Mutations in a minibinder against a bacterial SET domain-containing protein

A tryptophan on a strand of the target, a bacterial SET domain-containing protein, is the most distinctive residue of the site: all three helices of the 75-residue starting minibinder reach it. All structures and binding outcomes here are computational predictions, not experimental measurements.

Target sequence: MLSEKELHQLFYKKSSGIHGYGLFARGKIKKGDYMGEYDGPTVKRNGSHVLWVEDDGDDKWIGRNGKNLLRYLNHSTKPHAEFIGFELFALRNISPDDEITIDYGEEP

Starting binder sequence: DEERREYERRVREAARELARLIREGASRREVRRARRRFIRLINFGLRRGRGGEITEEVFERASELIEEARERAAQ

The predicted pose of the binder on its target:
């Protein structure tokens, strides 16, 4: 897990052309790089920054109310990164000052 | 708002389908597929900035429906 200081060394928050604030890369990130964890309290109720992931064991799901910089990730159908559980990984090379996006869910 | 109402309908439909499959004792593969579809749908709506409060209410009702189905299937 990356500390909040480490996250601020990798990323910055800025007004987005997509929606609200977005998360932007400070420097180059290589495909496959670990980009931190969606961190915050576990919750049972939905909310604007709650990320839900599958729980393998019980056909259930777990929600986290994001409190770190990763809460500013915006959606794209051509994402830069993906969550594996609550951990974020680069899907491709990311250039400095790119807005980093993920695919929260797409219905074809 | 038409887009909001359509999203709510899709969430409710996904929840009913998942609950139905659980109650019917559908295969683990079918239940998992329906669950994944539901989760992606609720994550999608929230992060597009289209209505956390709308999806919160619909999510609570959907969660209750699904949990009820699990409880009945266990009896």
């Amino acid at each position: 897990m990356l500390s909040e200081k480490e996250l601020h060394q990798l990323f910055y928050k800025k007004s987005s052309g997509i929606h609200g604030y977005g998360l932007f890369a400070r420097g180059k990130i290589k495909k496959g790089d670990y980009m931190g964890e969606y961190d915050g309290p576990t919750v049972k109720r939905n909310g604007s920054h709650v990320l839900w992931v599958e729980d393998d064991g019980d056909d259930k799901w777990i929600g986290r109310n994001g409190k770190n910089l990763l809460r500013y990730l915006n959606h794209s159908t051509k994402p830069h990164a993906e969550f594996i559980g609550f951990e974020l990984f680069a899907l491709r090379n990311i250039s400095p000052d790119d807005e980093i996006t993920i695919d929260y869910g797409e219905e074809p | 708002d038409e887009e909001r109402r359509e999203y709510e309908r899709r969430v409710r439909e996904a929840a009913r389908e998942l609950a139905r499959l659980i109650r019917e004792g559908a295969s683990r593969r079918e239940v998992r597929r329906a669950r994944r579809r539901f989760i992606r749908l609720i994550n999608f709506g929230l992060r597009r900035g289209r209505g956390g409060e709308i999806t919160e209410e619909v999510f609570e009702r959907a969660s209750e429906l699904i949990e009820e189905a699990r409880e009945r299937a266990a009896q």

That tryptophan is target W61, and a second, target W52, lies against binder helices 2 and 3. Around them the target presents acidic E54 and D59, a loop from K44 to H49, H75, and a tail from D103 to P108. All mutations are in the binder, and residues belong to the binder unless marked as the target's. Each variant is made from the best design so far and compared with it, and its mutations are carried forward only if predicted binding improves.

The first variant combines N43R, E60D and R70L. N43 hydrogen-bonds to the backbone of target W52, E60 forms a salt bridge with target R45, and R70 bonds to the backbone of target D59 while resting against target K60. In the model, this variant looks like a worse binder than the starting design, which is kept. The variant cannot be placed reliably on the target. Loss of any of these polar links could be responsible.

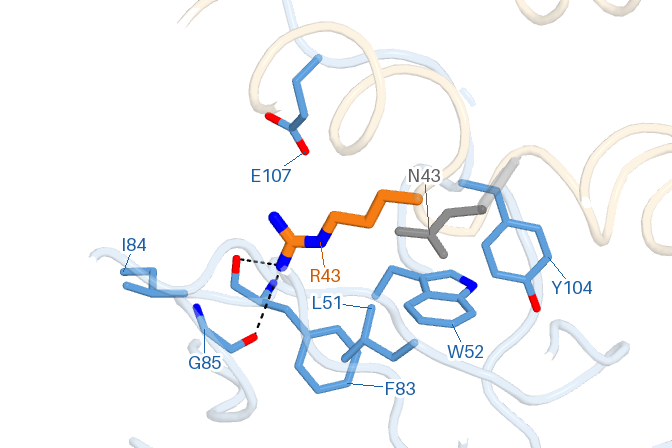
N43R is shown with the old side chain in gray, the new one in orange, and target residues including L51, W52 and Y104 in blue. Only one of the repeated predictions is pictured each time, with dashes for its possible hydrogen bonds; the text goes by what most predictions agree on, which may be fewer bonds.

N43Y, L46F and E56R replace the same asparagine, a leucine that grazes target G47, S48 and V50, and a glutamate that just reaches target N46. The prediction flags a possible large affinity loss. No dependable binding geometry emerges. Aromatic rings at 43 and 46 may be too bulky for this surface, although their effects are not separated.

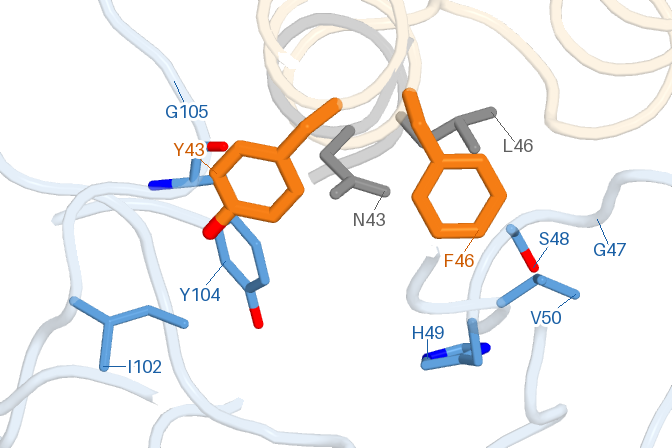
L46F and N43Y are laid onto the earlier design's pose, near target G47, S48, V50 and Y104.

The next variant carries L41Y, E56Q and S63V. L41 has no stable partner, while E56 and S63 only brush target N46 and W61, respectively. Following these mutations, predicted binding is enhanced, and all three are carried forward. Q56 lies against target R45 and N46 and hydrogen-bonds to the latter's backbone, V63 rests on target W61, and Y41 skims target E106. An amide suits an exposed backbone and valine offers a nonpolar surface to an indole ring, so either may contribute.

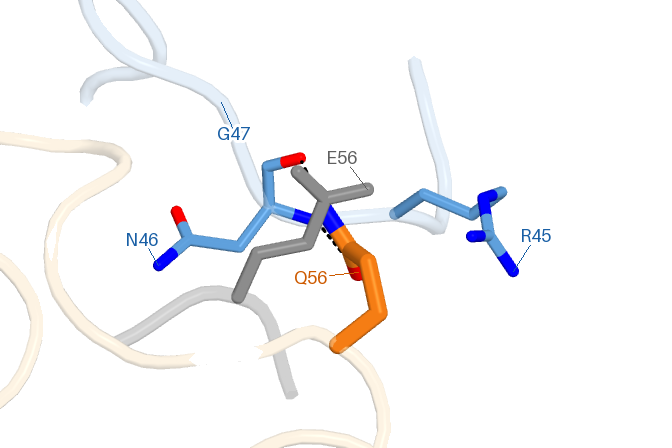
E56Q is shown beside target R45, N46 and G47.

R10T shortens a helix 1 arginine that now lies against target P108. The variant's predicted affinity probably stays level with the best design so far, and R10 is retained. T10 hardly reaches the proline, while E53 gains contact with target S48. A long, charged side chain seems dispensable here.

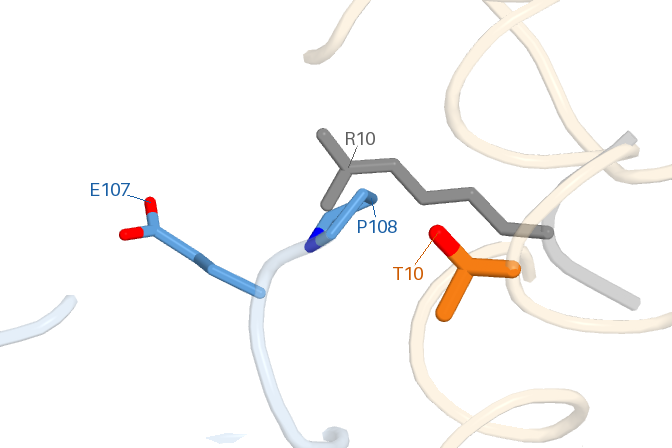
R10T is shown with target E107 and P108.

L18P changes a helix 1 leucine in marginal contact with target W61. In silico, it should lower affinity sharply, and it is not kept. The model finds no convincing placement. Proline lacks the backbone NH needed for helical hydrogen bonding, so damage to the fold is a likelier cause than loss of so light a contact.

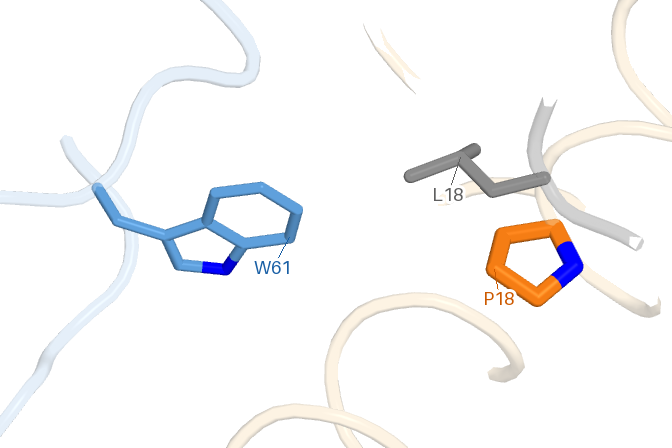
L18P is shown near target W61.

R35Q, N43Y and Q56R come next. R35 forms salt bridges with target E54 and D59 and leans on target W61; N43 and Q56 bond to the backbones of target W52 and N46, respectively. Introducing these mutations gives a steep decline in predicted binding. The resulting complex is uncertain, but glutamine cannot supply the charge that matches the acidic pair, and both backbone bonds are put at risk.

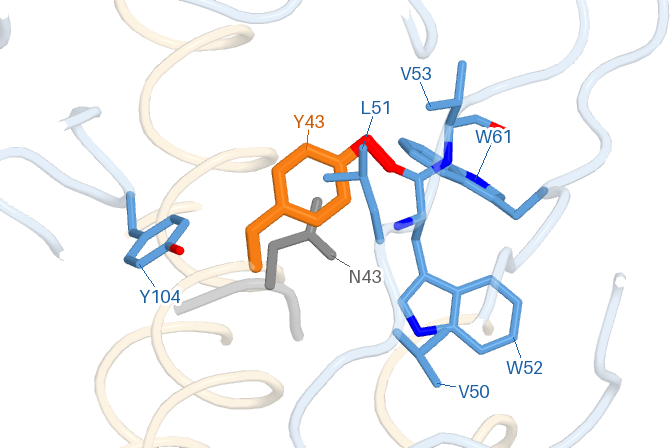
N43Y is shown among target V50, L51, W52 and Y104.

L46N puts a small amide in place of a leucine that, in the current design, sits against target H49, V50, L51 and Y104. In the model, this variant looks like a better binder than the best design so far, and it is carried forward. Binder N46 hydrogen-bonds to target N46 and to the backbones of target G47 and V50, and touches target S48. N43 also gains contact with target L51, and F44 with target H75 and Y104. Asparagine both donates and accepts hydrogen bonds, so it probably satisfies polar groups in the loop that leucine cannot.

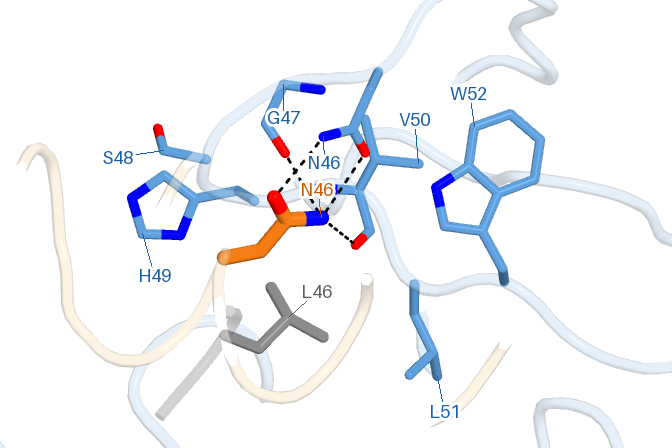
L46N is shown with the target stretch from N46 to W52.

R10A, R32V and I66G alter two arginines that graze target P108 and E54, respectively, and an isoleucine seated on target W61. The prediction flags a possible large affinity loss. A10 contacts the proline and V32 still grazes the glutamate, but G66 has no lasting contact. New contacts elsewhere, including F59 with target W61, do not compensate. Glycine is the main suspect, since it removes nonpolar cover from the tryptophan and tends to destabilize helices.

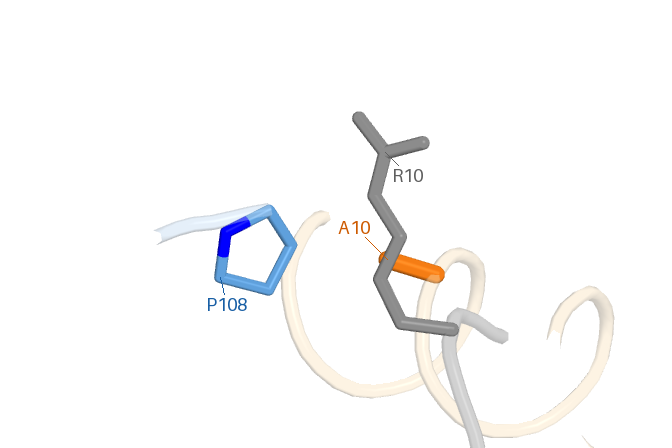
R10A is shown beside target P108.

R32K, N46S and R48T change the loop-binding asparagine and two arginines in faint contact with target E54 and H19, respectively. Following these mutations, modelled binding is reduced. S46 keeps the bond to target N46 but makes neither backbone bond, K32 behaves much as before, and T48 meets target H75. Serine is plausibly too short to span the loop, though the other mutations may share the blame.

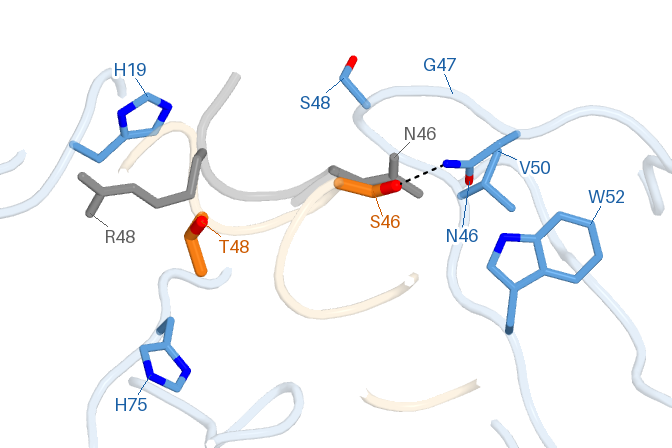
N46S and R48T are shown with target H19, N46, G47, V50 and H75.

R35F, F38A and N46F are applied together. R35 pairs with target E54, D56 and D59, both R35 and F38 lie against target W61, and binder N46 bonds to the target loop. The variant's predicted affinity probably sinks far below the best design so far. With no trustworthy pose, the cause can only be inferred: a complementary charge, an aromatic contact and a hydrogen-bonding amide disappear at once.

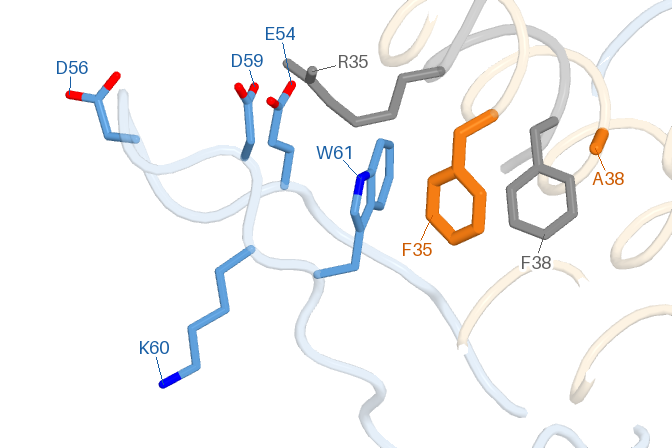
R35F and F38A are shown with target E54, D56, D59 and W61.

In the F38W, F44W and E53R variant, the original residues contact target W61, target H75 and the tail, and target G47 and S48, respectively. In silico, these mutations should not alter affinity, and they are not adopted. W38 stays on target W61, W44 retains target H75, E107 and P108, and R53 leaves the interface. Larger rings appear tolerated at 38 and 44, although gains and losses could be cancelling.

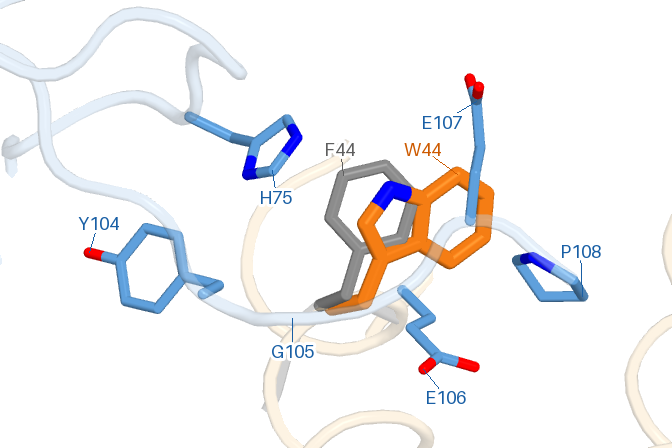
F44W is shown with target H75 and Y104 through P108.

Y41L, N46R and A62S replace a tyrosine that skims target E106, the asparagine bonded to the target loop, and an alanine with no regular target partner. Introducing them brings a decline in predicted binding. L41 and S62 make no persistent contact. R46 hydrogen-bonds to target Y38 and Y104 and to the backbones of target S48, R71 and L73, while F44 loses target H75 and Y104. The long arginine may give up a well-fitted set of bonds and displace a neighbor to form its own.

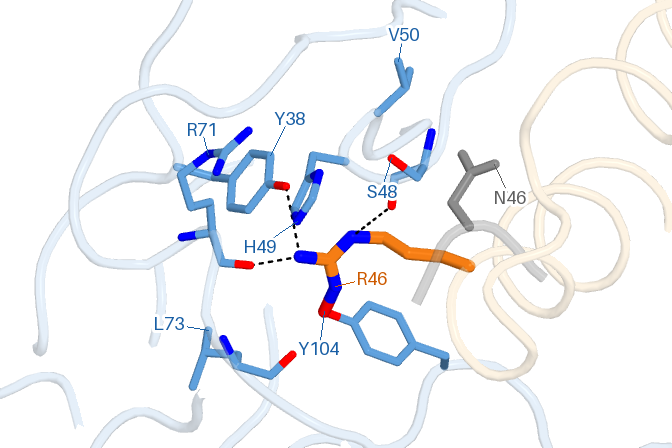
N46R is shown among target Y38, S48, R71, L73 and Y104.

I66V trims one carbon from the isoleucine on target W61. In the model, this variant looks like neither a better nor a worse binder than the best design so far, so I66 stays. V66 keeps the tryptophan contact, and R47 gains a hydrogen bond to target H49. A smaller branched side chain apparently provides enough nonpolar surface.

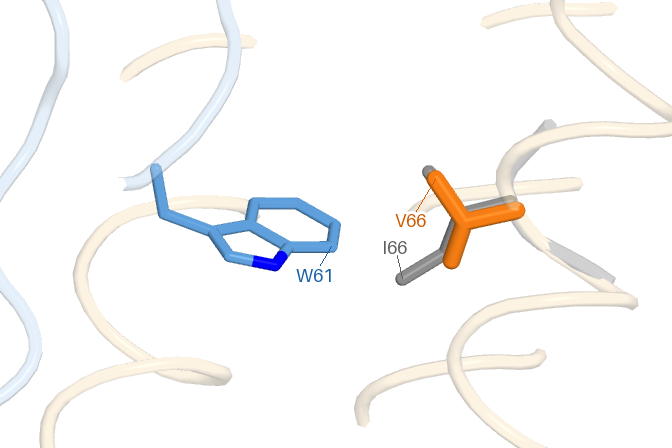
I66V is shown beside target W61.

N43Y is next combined with R48D and G49N. N43 touches target L51 and W52 and bonds to the latter's backbone, whereas R48 and G49 only brush target H19. The prediction flags a possible large drop in affinity. The binder's position is left unresolved. Every variant containing N43Y fares much worse, which suggests that tyrosine cannot stand in for the compact amide, though it is never tested alone.

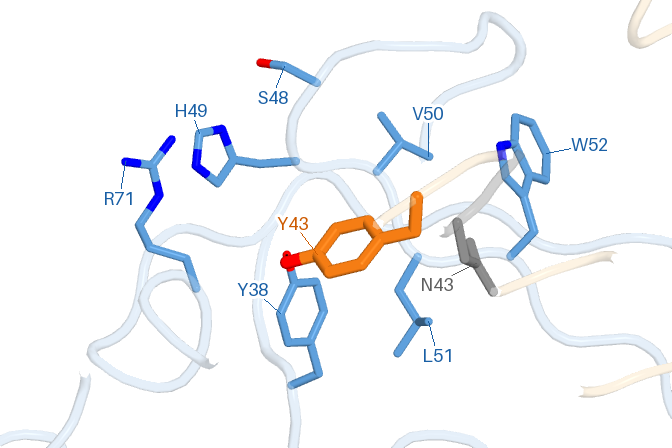
N43Y is shown with target H49, V50, L51 and W52.

Y7F, Y41L and N46F affect a contact with target P108, a faint one with target E106, and the hydrogen bonds to the target loop, respectively. Following these mutations, computed binding is reduced. F7 and L41 hold no steady contact, and F46 lies over target N46, G47 and S48 without hydrogen bonding, while E53 loses its contacts there. Covering polar groups with a nonpolar ring is a likely cost, and the weaker hold on the target's tail may add to it.

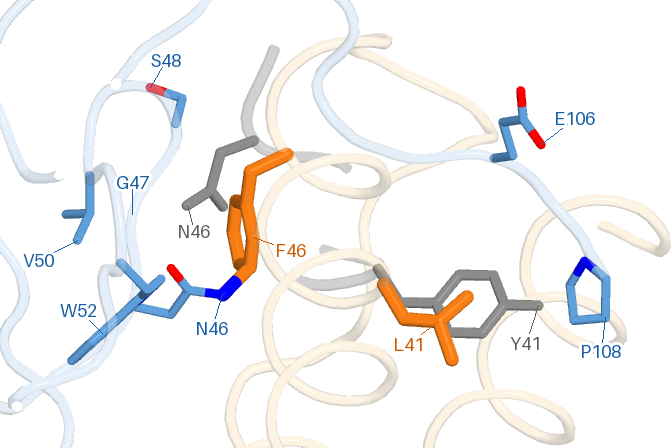
N46F and Y41L are shown with target N46, G47, S48, E106 and P108.

F44Y, R48V and I54L follow. F44 lies against target H75, Y104 and E106 through P108, while R48 and I54 just reach target H19 and N46, respectively. The variant's predicted affinity probably rises above the best design so far, and all three mutations are carried forward. Y44 runs along target G105, E106 and E107, V48 takes over target H75 and Y104, and L54 remains peripheral. Y41 settles against target E106 and P108, and R47 bonds to target H49. Sharing this surface between valine and tyrosine may improve the fit, but no single mutation can be credited.

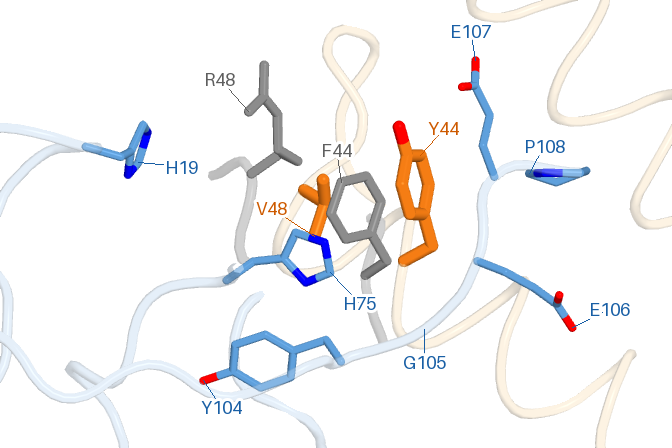
F44Y and R48V are shown with target H19, H75 and Y104 through P108.

F38Y, I39M and R70Y alter a phenylalanine on target W61, an isoleucine touching target W52, E54 and W61, and an arginine bonded to the backbone of target D59. In silico, they should lower affinity greatly. Y38 and M39 keep their predecessors' partners, M39 adds target V53, and Y70 bonds to the backbone of target D58. However, V63 and I66 both lose target W61. The new side chains may push helix 3 off the tryptophan, a cost that a new salt bridge from R32 to target D58 does not appear to repay.

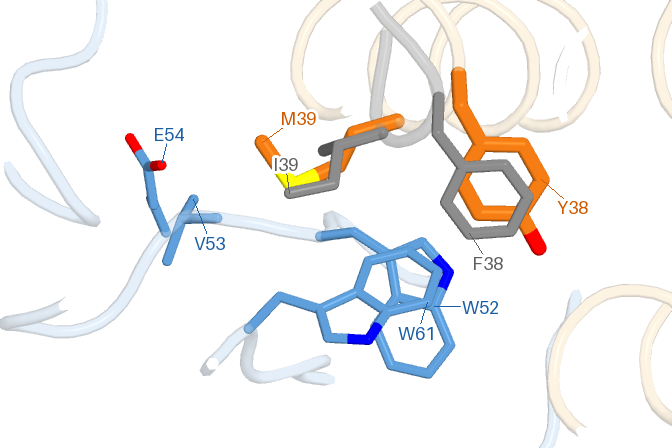
I39M and F38Y are shown with target W52, V53, E54 and W61.

N46R alone replaces the asparagine bonded to target N46, G47 and V50. Introducing it produces a large decline in predicted binding. R46 bonds instead to target Y38 and Y104 and the backbone of target R71, while Y44 loses target E106 and R47 no longer lies against target H49. Here the effect belongs to one mutation, and it suggests that a close fit to the loop is worth more than hydrogen bonds reached by a long, flexible side chain.

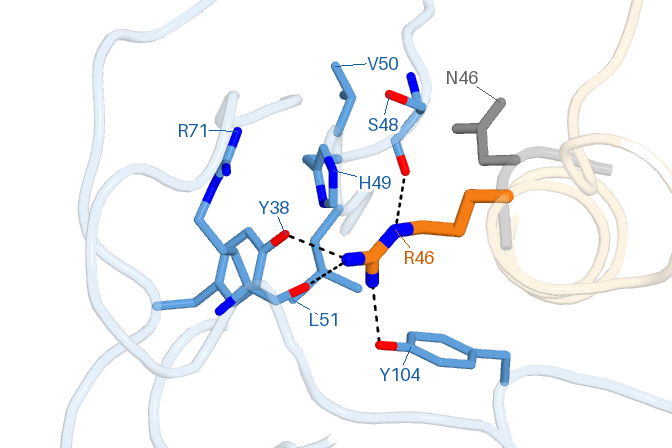
N46R is shown with target Y38, S48, H49, R71 and Y104.

L54F, E60I and I66L change two residues in light contact with target N46 and R45, respectively, and the isoleucine on target W61. In the model, this variant looks like a much worse binder than the best design so far. F54 makes no stable contact, I60 still grazes target R45, and L66 stays on the tryptophan. Elsewhere, some contacts form and others lapse, including that of I39 with target E54. These shifts do not clearly explain so large a loss.

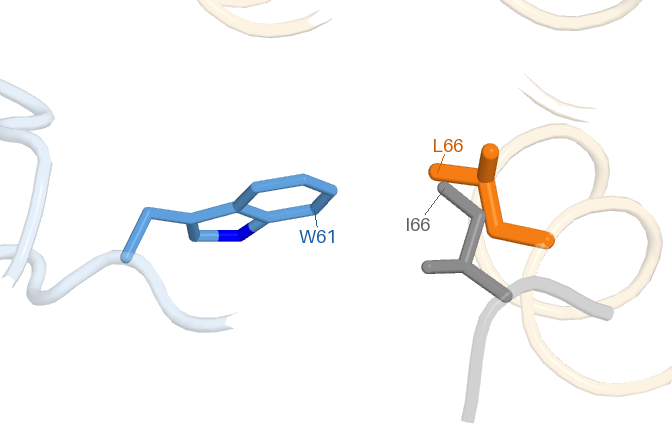
I66L is shown beside target W61.

The best design overall carries L41Y, F44Y, L46N, R48V, I54L, E56Q and S63V. It is predicted to bind far better than the starting design, and its interface is modelled with confidence.

Final binder sequence: DEERREYERRVREAARELARLIREGASRREVRRARRRFIRYINYGNRVGRGGELTQEVFERAVELIEEARERAAQ

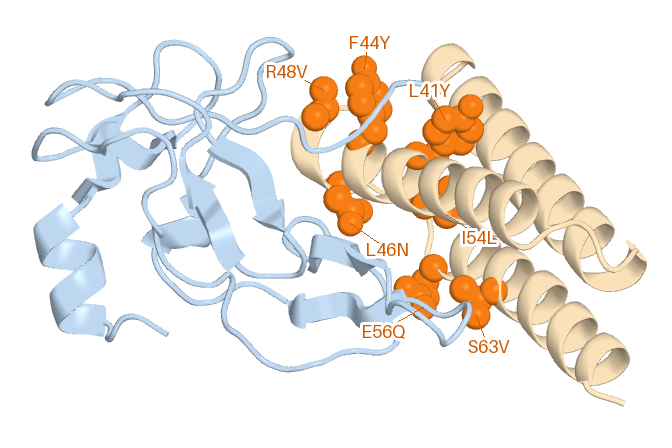
The final complex is shown with the target in pale blue, the binder in pale orange, and side chains that differ from the start as orange spheres.

The predictions favor a binder that covers both target tryptophans with nonpolar side chains: F38, I39, V63 and I66 on target W61, and I39, I42 and F59 on target W52. Valine serves about as well as isoleucine at 66. Beside this core, they favor amides that hydrogen-bond to target backbone, namely binder N43, N46 and Q56. The evidence is strongest for asparagine at 46, where single mutations show it outperforming both leucine and arginine. At the edges, the favored design pairs R35 with target E54 and D59 and R40 with target D103, lays Y41 and Y44 along the target's tail, and sets V48 against target H75 and Y104, although none of these is tested in isolation.

The predictions argue directly against proline at 18 in helix 1 and arginine at 46. Less certainly, because the mutations come in groups, they disfavor bulky residues at 43, serine or phenylalanine at 46, loss of the charge at 35, and changes that strip nonpolar contact from target W61.